Antibody Fv mutants against hydrogenase maturation factor HypA

Target, HypA from a Bacteroidota bacterium: MYLILHLKQQHMHELSIAINIVEIVEDHAGGPDGSAVTEVELDIGQNSGVVLEALQFALEEAVKSSVMAAARIKINDIPAICKCLSCAHEFVPEDIITPCPKCGHLYSDNIQGGEMKIKAIRF

Starting Fv, numbered sequentially along each chain: VH: QVQLQQSGPEVVKPGASVKMSCKASGYRFTFRSIHWVRQKPGQGLDWIGYIFPFIDDTDYDEKFKGKATLTSDTSTSTAYMELSSLRSEDTAVYYCARVLKPDIDDIVLAYWGQGTLVTVSS VL: DIVMTQSPDSLAVSLGERVTMNCKSSQSLFDSGDGKNYLAWYQQKPGQSPKLLIYWASTRHSGVPDRFSGSGSGTDFTLTISSVQAEDVAVYYCQQGYSGATFGGGTKLEIK

Here is the predicted structure of the unmutated complex.
């Protein structure tokens, strides 16, 4: 019970994302010739705040009785890229705060890794 | 179209319990939480709590803990509220309402049932 | 707990007049993470269930006439009816949806 409650509290965001994905796919269901949905491809960034295992778990439940019930779900894990605010160097952060490896400045912009989108719906 | 059809009025004596229903249609029942709201005669709106059938999650405003119990039956797309130990001040219309979005921390009550009148009378 | 305070308690206006009513929360409803204010407005006509008008402070719900608009941020919010119609006779409630839900006490609108 404690572990299940802990997971629910930590992953309510992923549950909402899974539901939204299913609803978006169903809005586009039927394709050009009424074909069934065979695959849904997702781009999920490492700096999106999404825990992939939690999203996968939520999707397994949310797709039941939907147009996605038999569809393959492909998840692309998009790496985070930061840009130093001091010297504009682009780098891959190793943790939440990573000094610029070129100049040591502590602050950067996240320029990639915030993705949370449906890349493709295949029929 | 989203519809919430509530059970009919109840007249009960003090100390009794009632269980009312809210039958949902026009959407996937598990994809949205159902919220309950009390309105005493001539008064405003009091939020009671919610049930989110997707994960069978419930929570209550503090003043309704121990008073209200929220359940659902996914096979019939029906949410239930049971009120216990009723007193005359519990006389009110009780509404069920569905949220706009699945997020439980973004409570926007987009669709409302017609309400269930509960009258507690000696 | 978040306390919601509405003013005035009631008002009476002529058809076609512009009406404003206010809602104040005891805590900010603004979330800097998504830029939203978790404030909704509802209309309840006599003998009817409440009906959603505005959410996120200023977003009009589907089917709500253009004469209804919401504004404000943080702790202070306003519902405006640009030209009151006879069918607008109702009680109007604001509601915070940020931490549980809390309704204001309502503003009753009447036609002179």
């Amino acid at each position: 019970m404690y572990l299940i409650l802990h997971l629910k509290q930590q992953h309510m965001h992923e549950l909402s994302i899974a539901i939204n994905i299913v609803e978006i796919v169903e809005d586009h269901a039927g394709g050009p010739d009424g074909s069934a949905v065979t695959e849904v491809e997702l781009d999920i960034g490492q700096n999106s705040g999404v825990v992939l295992e939690a999203l996968q778990f939520a999707l397994e439940e949310a797709v039941k009785s939907s147009v996605m019930a038999a569809a393959r779900i492909k998840i692309n894990d998009i790496p985070a890229i930061c840009k130093c605010l001091s010297c504009a160097h682009e780098f891959v952060p190793e943790d939440i705060i990573t000094p610029c490896p070129k100049c040591g400045h502590l602050y950067s912009d996240n320029i990639q890794g915030g993705e949370m989108k449906i890349k493709a719906i295949r029929f | 179209q989203v519809q919430l059809q509530q059970s009919g009025p109840e007249v009960v004596k003090p100390g009794a319990s009632v269980k009312m229903s809210c039958k949902a249609s026009g959407y996937r029942f598990t994809f949205r939480s159902i919220h309950w709201v009390r309105q005493k005669p001539g008064q405003g709106l009091d939020w009671i709590g919610y049930i989110f059938p997707f994960i069978d999650d419930t929570d209550y405003d503090e003043k309704f803990k121990g008073k209200a119990t929220l359940t659902s039956d996914t096979s019939t797309s029906t949410a239930y509220m049971e009120l216990s130990s009723l007193r005359s001040e519990d006389t009110a219309v009780y509404y069920c309402a569905r949220v706009l979005k699945p997020d439980i921390d973004d409570i926007v009550l987009a669709y409302w049932g017609q309400g269930t009148l509960v009258t507690v009378s000696s | 707990d978040i306390v919601m305070t509405q003013s005035p308690d009631s008002l009476a206006v002529s058809l076609g007049e512009r009406v404003t009513m206010n809602c104040k929360s005891s805590q900010s409803l603004f979330d800097s993470g998504d830029g939203k204010n978790y404030l909704a407005w509802y209309q309840q006509k006599p003998g009817q269930s409440p009906k959603l008008l505005i959410y996120w402070a200023s977003t009009r719900h589907s089917g709500v006439p253009d004469r209804f608009s919401g504004s404000g941020s943080g702790t202070d919010f306003t519902l405006t009816i640009s030209s009151v119609q006879a069918e607008d006779v109702a009680v109007y409630y604001c509601q915070q949806g940020y931490s549980g839900a809390t309704f204001g006490g309502g503003t009753k609108l009447e036609i002179k």

All structures and outcomes described here are computed, and none comes from a binding experiment.

1. The starting Fv is the template until a mutant outscores it. In VH R28→P/F31→Q/F52→L/I55→Y, the original CDR-H1 arginine pairs with target E26, F31 lies against target I19, V22 and E23, and CDR-H2 residues F52 and I55 share target M12. The calculation disfavors this mutant. The pose shifts and Y55 hydrogen-bonds to the target H11 backbone, but P28 forms no salt bridge, Q31 keeps only I19, and L52 loses I19. These losses probably outweigh the gain.

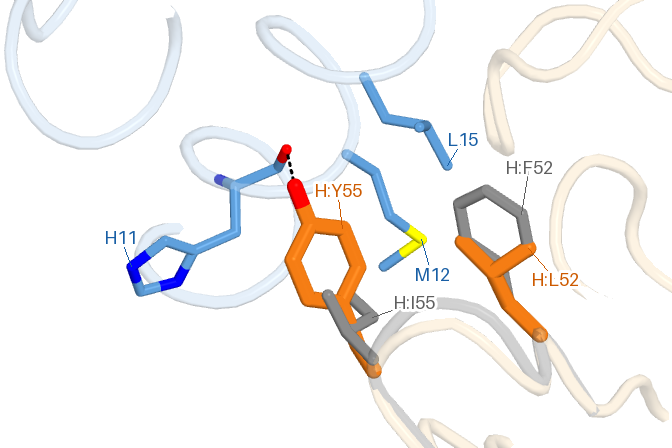
VH I55→Y and F52→L near target H11, M12 and L15, with the old binder overlaid on the new pose (old side chains gray, new orange, target blue). Only one of the repeated predictions is pictured each time, with dashes for its possible hydrogen bonds; some don't hold up in repeat predictions, and the text doesn't count them.

2. VH R28→K/R32→Y replaces the CDR-H1 arginines that form salt bridges with target E26 and E23. The modelled interaction gets much weaker, and no reliable pose emerges. Tyrosine lacks the charge, and lysine has less hydrogen-bonding capacity than arginine, so either could be responsible.

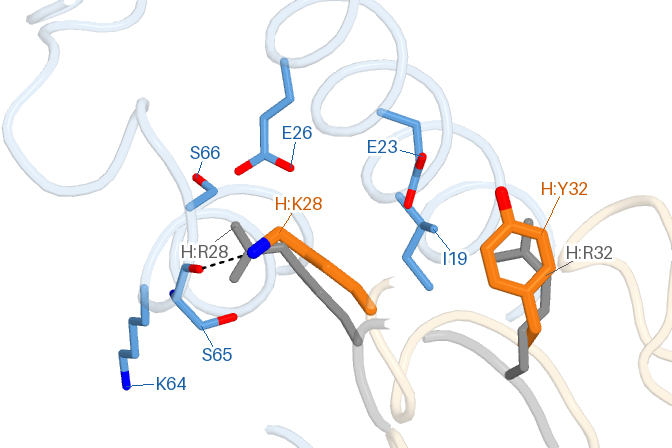
VH R28→K and R32→Y near target E23, E26 and S65.

3. VH P102→L/D103→Q alters CDR-H3, where proline rests on target S16 and I19 and aspartate grazes S16. The mutant comes out behind in the prediction. L102 keeps the proline's partners, Q103 makes no lasting contact, and VH F52 loses target I19. Extra hydrophobic bulk appears to add little here.

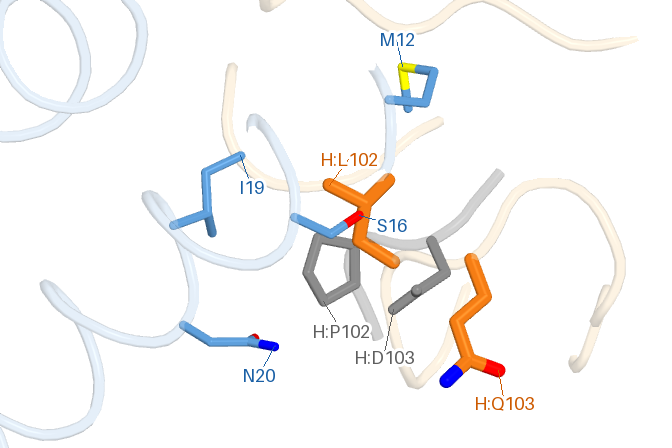
VH P102→L and D103→Q near target S16, I19 and N20.

4. VH R28→G/I55→V removes the side chain paired with target E26 and shortens one lying on target K8, M12 and L15. It scores far below the template, with no dependable placement. Lost charge, added loop flexibility and reduced packing are all plausible causes.

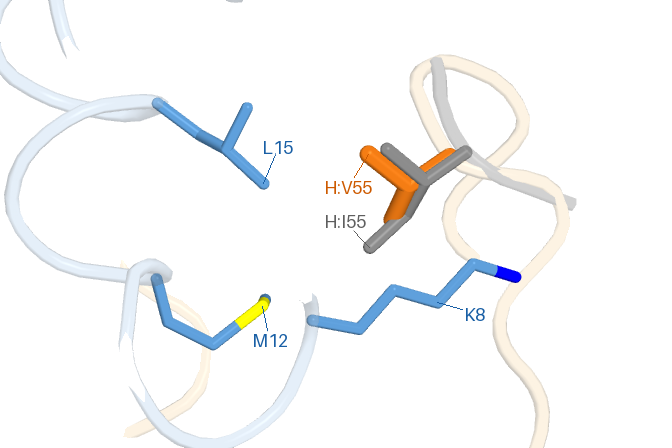
VH I55→V overlaid on the template's pose, near target K8, M12 and L15.

5. VH R28→K/R32→Y/D103→S with VL D31→Y changes both salt-bridging arginines and two aspartates that make little or no target contact. The calculation strongly disfavors it and leaves the pose uncertain. As in mutant 2, the arginine replacements are likely enough to explain this, and the added mutations offer no rescue.

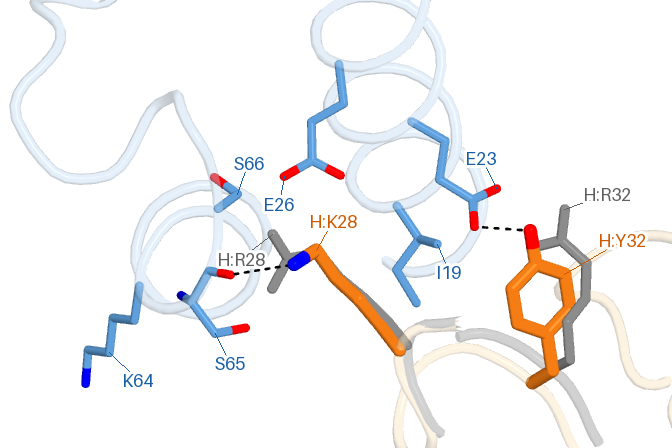
VH R28→K and R32→Y beside target I19, E23, E26 and S66.

6. VH R28→E/P102→Q reverses the charge facing target E26 and replaces the proline on target S16 and I19. The prediction puts it far behind, without a settled pose. Repulsion between glutamates is a reasonable explanation, although Q102 may contribute.

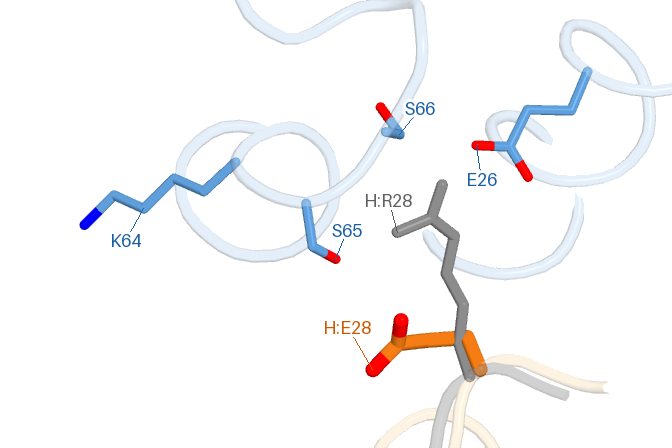
VH R28→E near target E26, K64, S65 and S66.

7. VH I55→P/D57→V/K101→G with VL H61→Q changes the isoleucine on target K8, M12 and L15, plus three residues with no persistent target contact. The modelled interaction gets stronger, and this mutant becomes the template. P55 meets target L7, K8 and M12, V57 joins it on K8 and M12, and VH F52 picks up L15, while VH F54 loses L15, I19 and A62. Valine plausibly suits the methionine and the lysine's hydrocarbon stem better than aspartate does. G101 and Q61 remain off the target, and no single mutation can be credited.

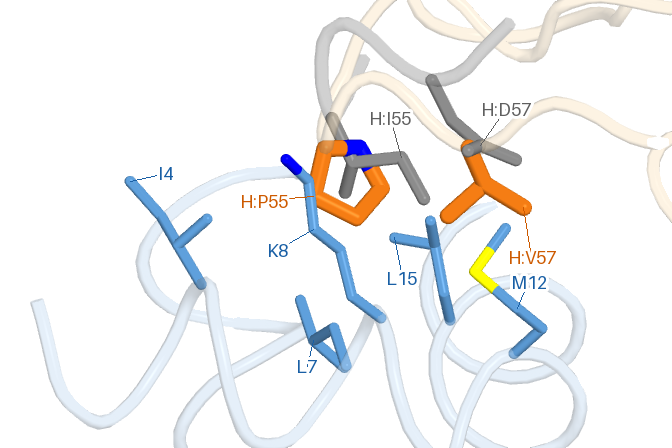
VH I55→P and D57→V near target L7, K8, M12 and L15.

8. VH I34→V/P55→L trims a noncontacting CDR-H1 residue and replaces the proline on target L7, K8 and M12. The result scores below the template. L55 exchanges L7 for L15, and VH F54 regains L15 and A62, but VH F52 loses M12 and I19 and VH F31 loses A62. Proline may hold CDR-H2 in a shape that serves its neighbors, though V34 could also matter.

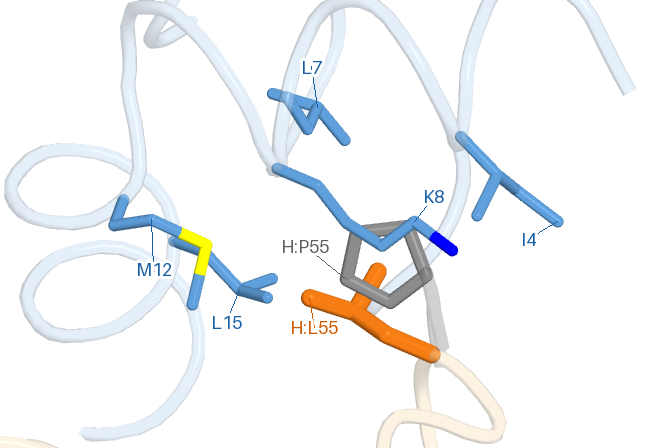
VH P55→L near target L7, K8, M12 and L15.

9. VH F31→G/F52→Y changes the rings covering target I19, V22, E23 and A62, and target M12, L15 and I19, respectively. The mutant is heavily disfavored by the calculation and cannot be placed with confidence. Glycine presumably uncovers a nonpolar patch, while tyrosine may force a hydroxyl into one.

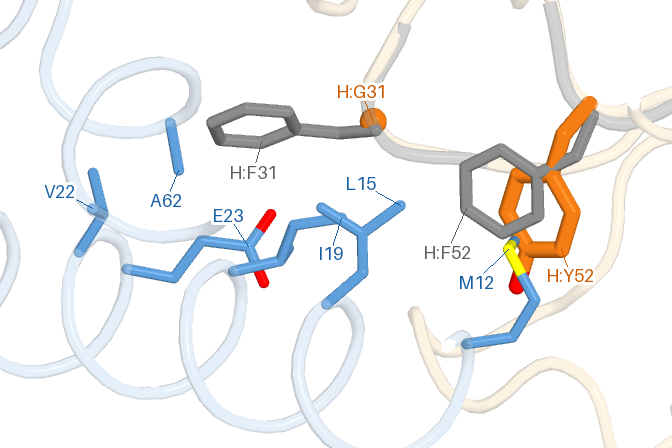
VH F31→G and F52→Y overlaid on the template's pose, near target M12, L15, I19 and V22.

10. VH F54→W/P102→S replaces a CDR-H2 ring now touching only target E61, and the proline on target S16 and I19. This mutant comes out ahead in the prediction and becomes the template. W54 spans target L15, F57 and E61, while S102 keeps the proline's contacts and hydrogen-bonds to S16 and N20. VH R28 leaves target E26 and S66 to bond with the backbone of E61, A62 and K64. The broader ring seems to suit the nonpolar surface and the small hydroxyl the polar side of the helix, but their contributions are not separated.

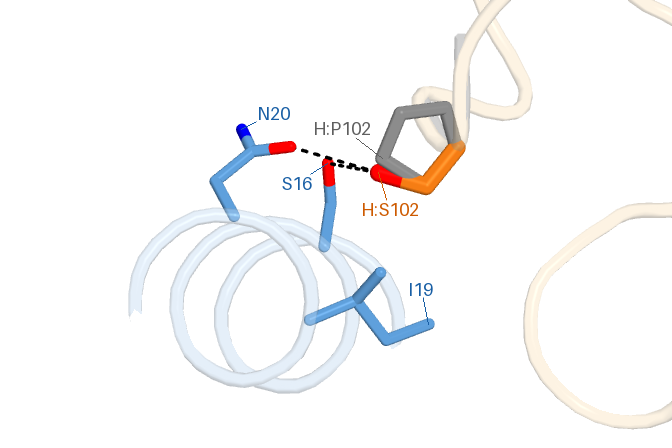
VH P102→S near target S16, I19 and N20.

11. VH F52→V/D56→W shrinks the residue on target M12, L15 and I19 and enlarges a noncontacting neighbor. The modelled interaction weakens sharply, and no convincing pose remains. Valine is probably too short to cover that stretch of helix, and tryptophan may crowd the loop.

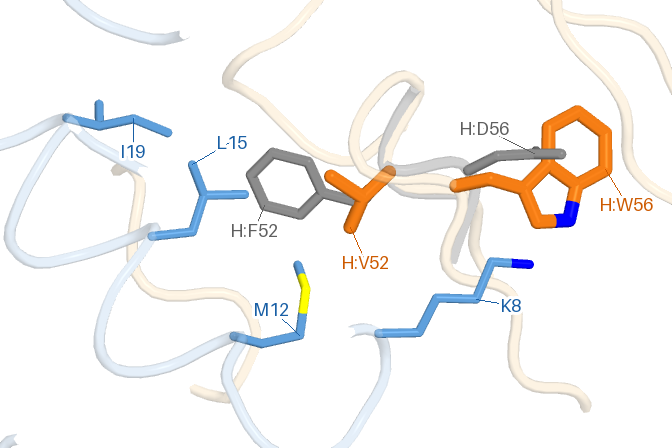
VH F52→V and D56→W overlaid on the template's pose, near target K8, M12, L15 and I19.

12. VH R28→E/F31→M replaces the arginine bonded to the target backbone and the ring on target I19, V22, E23 and A62. It scores far below the template, and its placement is unresolved. Glutamate cannot donate hydrogen bonds to backbone carbonyls, and flexible methionine may be a poor substitute for a flat ring.

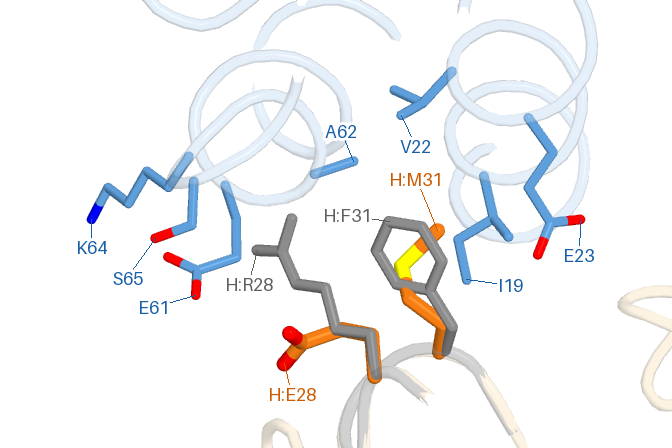
VH R28→E and F31→M overlaid on the template's pose, near target I19, V22, E61, A62 and K64.

13. VH R28→Y/F52→V/D56→Y/T58→S changes that same arginine, the ring on target M12, L15 and I19, and two CDR-H2 residues not touching the target. The prediction leaves it far behind, with no trustworthy pose. V52 recurs from mutant 11, and tyrosine is unlikely to reproduce arginine's backbone bonding.

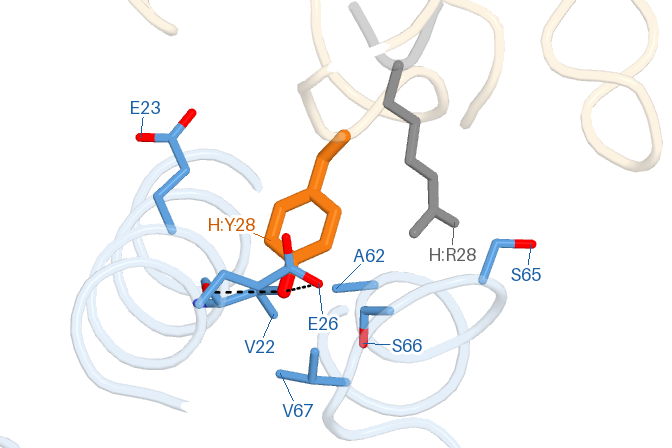
VH R28→Y near target E26, A62, S65 and S66.

14. VH F31→H/D56→E/S102→N/D103→S alters the ring over target I19 and V22, the serine bonded to target S16 and N20, and two aspartates with little or no contact. The calculation strongly disfavors the combination and finds no secure pose. Histidine may be too polar for its patch, or asparagine too large for the serine's place.

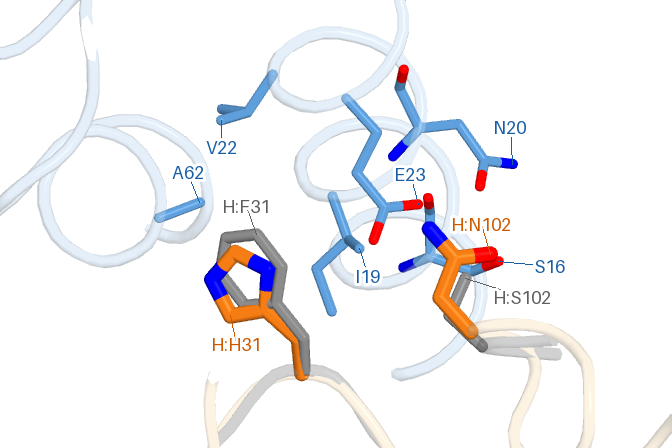
VH F31→H and S102→N overlaid on the template's pose, near target S16, I19, N20 and V22.

15. VH R32→N/W54→R/V57→L/D103→T changes the partners of target E23, of L15, F57 and E61, and of M12, along with the aspartate skimming S16. The modelled interaction gets far weaker, and the pose is indeterminate. Losing a salt bridge while placing a charge against leucine and phenylalanine could account for this.

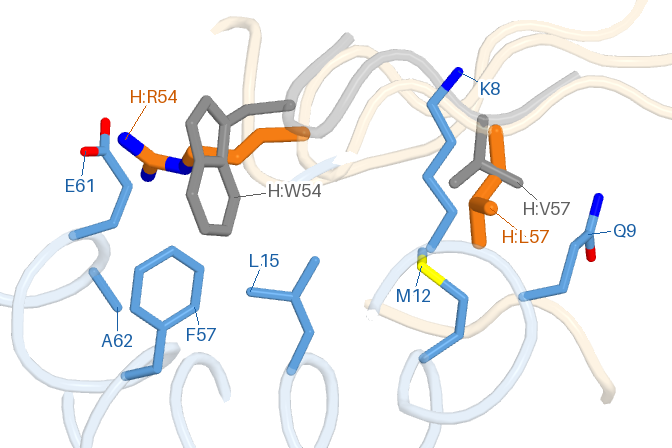
VH W54→R and V57→L overlaid on the template's pose, near target M12, L15, F57 and E61.

16. VH F52→M/D103→N replaces the ring on target M12, L15 and I19 and neutralizes the aspartate beside target S16. The mutant scores far below the template, although it retains a pose. M52 misses I19, as L52 does in mutant 1, and N103 still only brushes S16. VH S102 trades its side-chain bond to S16 for a backbone one, and VH R28 loses target E61. The ring may help seat the adjacent loops, but N103 cannot be excluded as a cause.

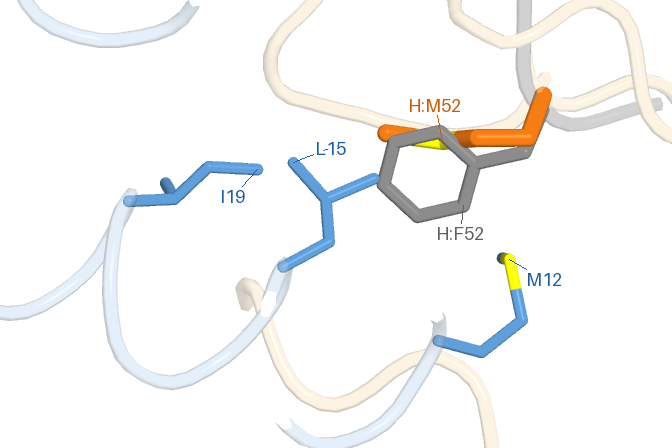
VH F52→M near target M12, L15 and I19.

The best design overall is mutant 10, carrying VH F54→W/I55→P/D57→V/K101→G/P102→S and VL H61→Q. It scores above the starting Fv, and its interface is predicted with moderate confidence.

Final sequence: VH: QVQLQQSGPEVVKPGASVKMSCKASGYRFTFRSIHWVRQKPGQGLDWIGYIFPWPDVTDYDEKFKGKATLTSDTSTSTAYMELSSLRSEDTAVYYCARVLGSDIDDIVLAYWGQGTLVTVSS VL: DIVMTQSPDSLAVSLGERVTMNCKSSQSLFDSGDGKNYLAWYQQKPGQSPKLLIYWASTRQSGVPDRFSGSGSGTDFTLTISSVQAEDVAVYYCQQGYSGATFGGGTKLEIK

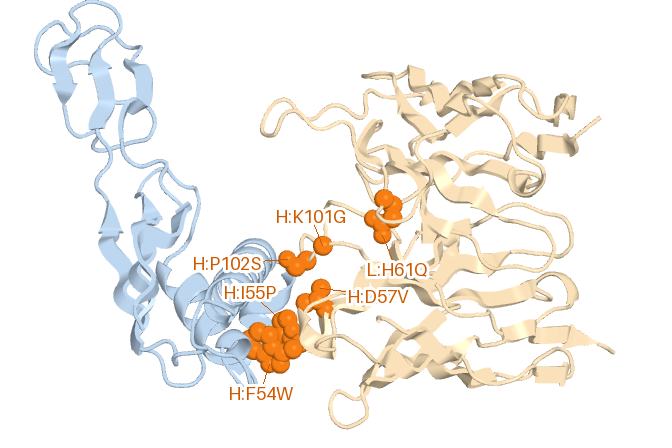
The final complex, with the target pale blue, the binder pale orange and side chains that differ from the start as orange spheres.

For this target, the predictions favor nonpolar VH side chains along the helical strip of M12, L15, I19 and V22. These include phenylalanine at VH 31 and 52, tryptophan at 54 reaching toward target F57, and P55, V57 and I104 around target M12. At the polar margins, they favor arginine at VH 28 for the target backbone near A62, arginine at 32 for target E23, and a small hydrogen-bonding serine at 102 for target S16 and N20. VL makes no steady contact.

The calculations argue against replacing either arginine, especially with an acid at VH 28, and against shrinking the aromatic residues or making them more polar. Because every mutant combines mutations, these preferences for individual positions remain inferences.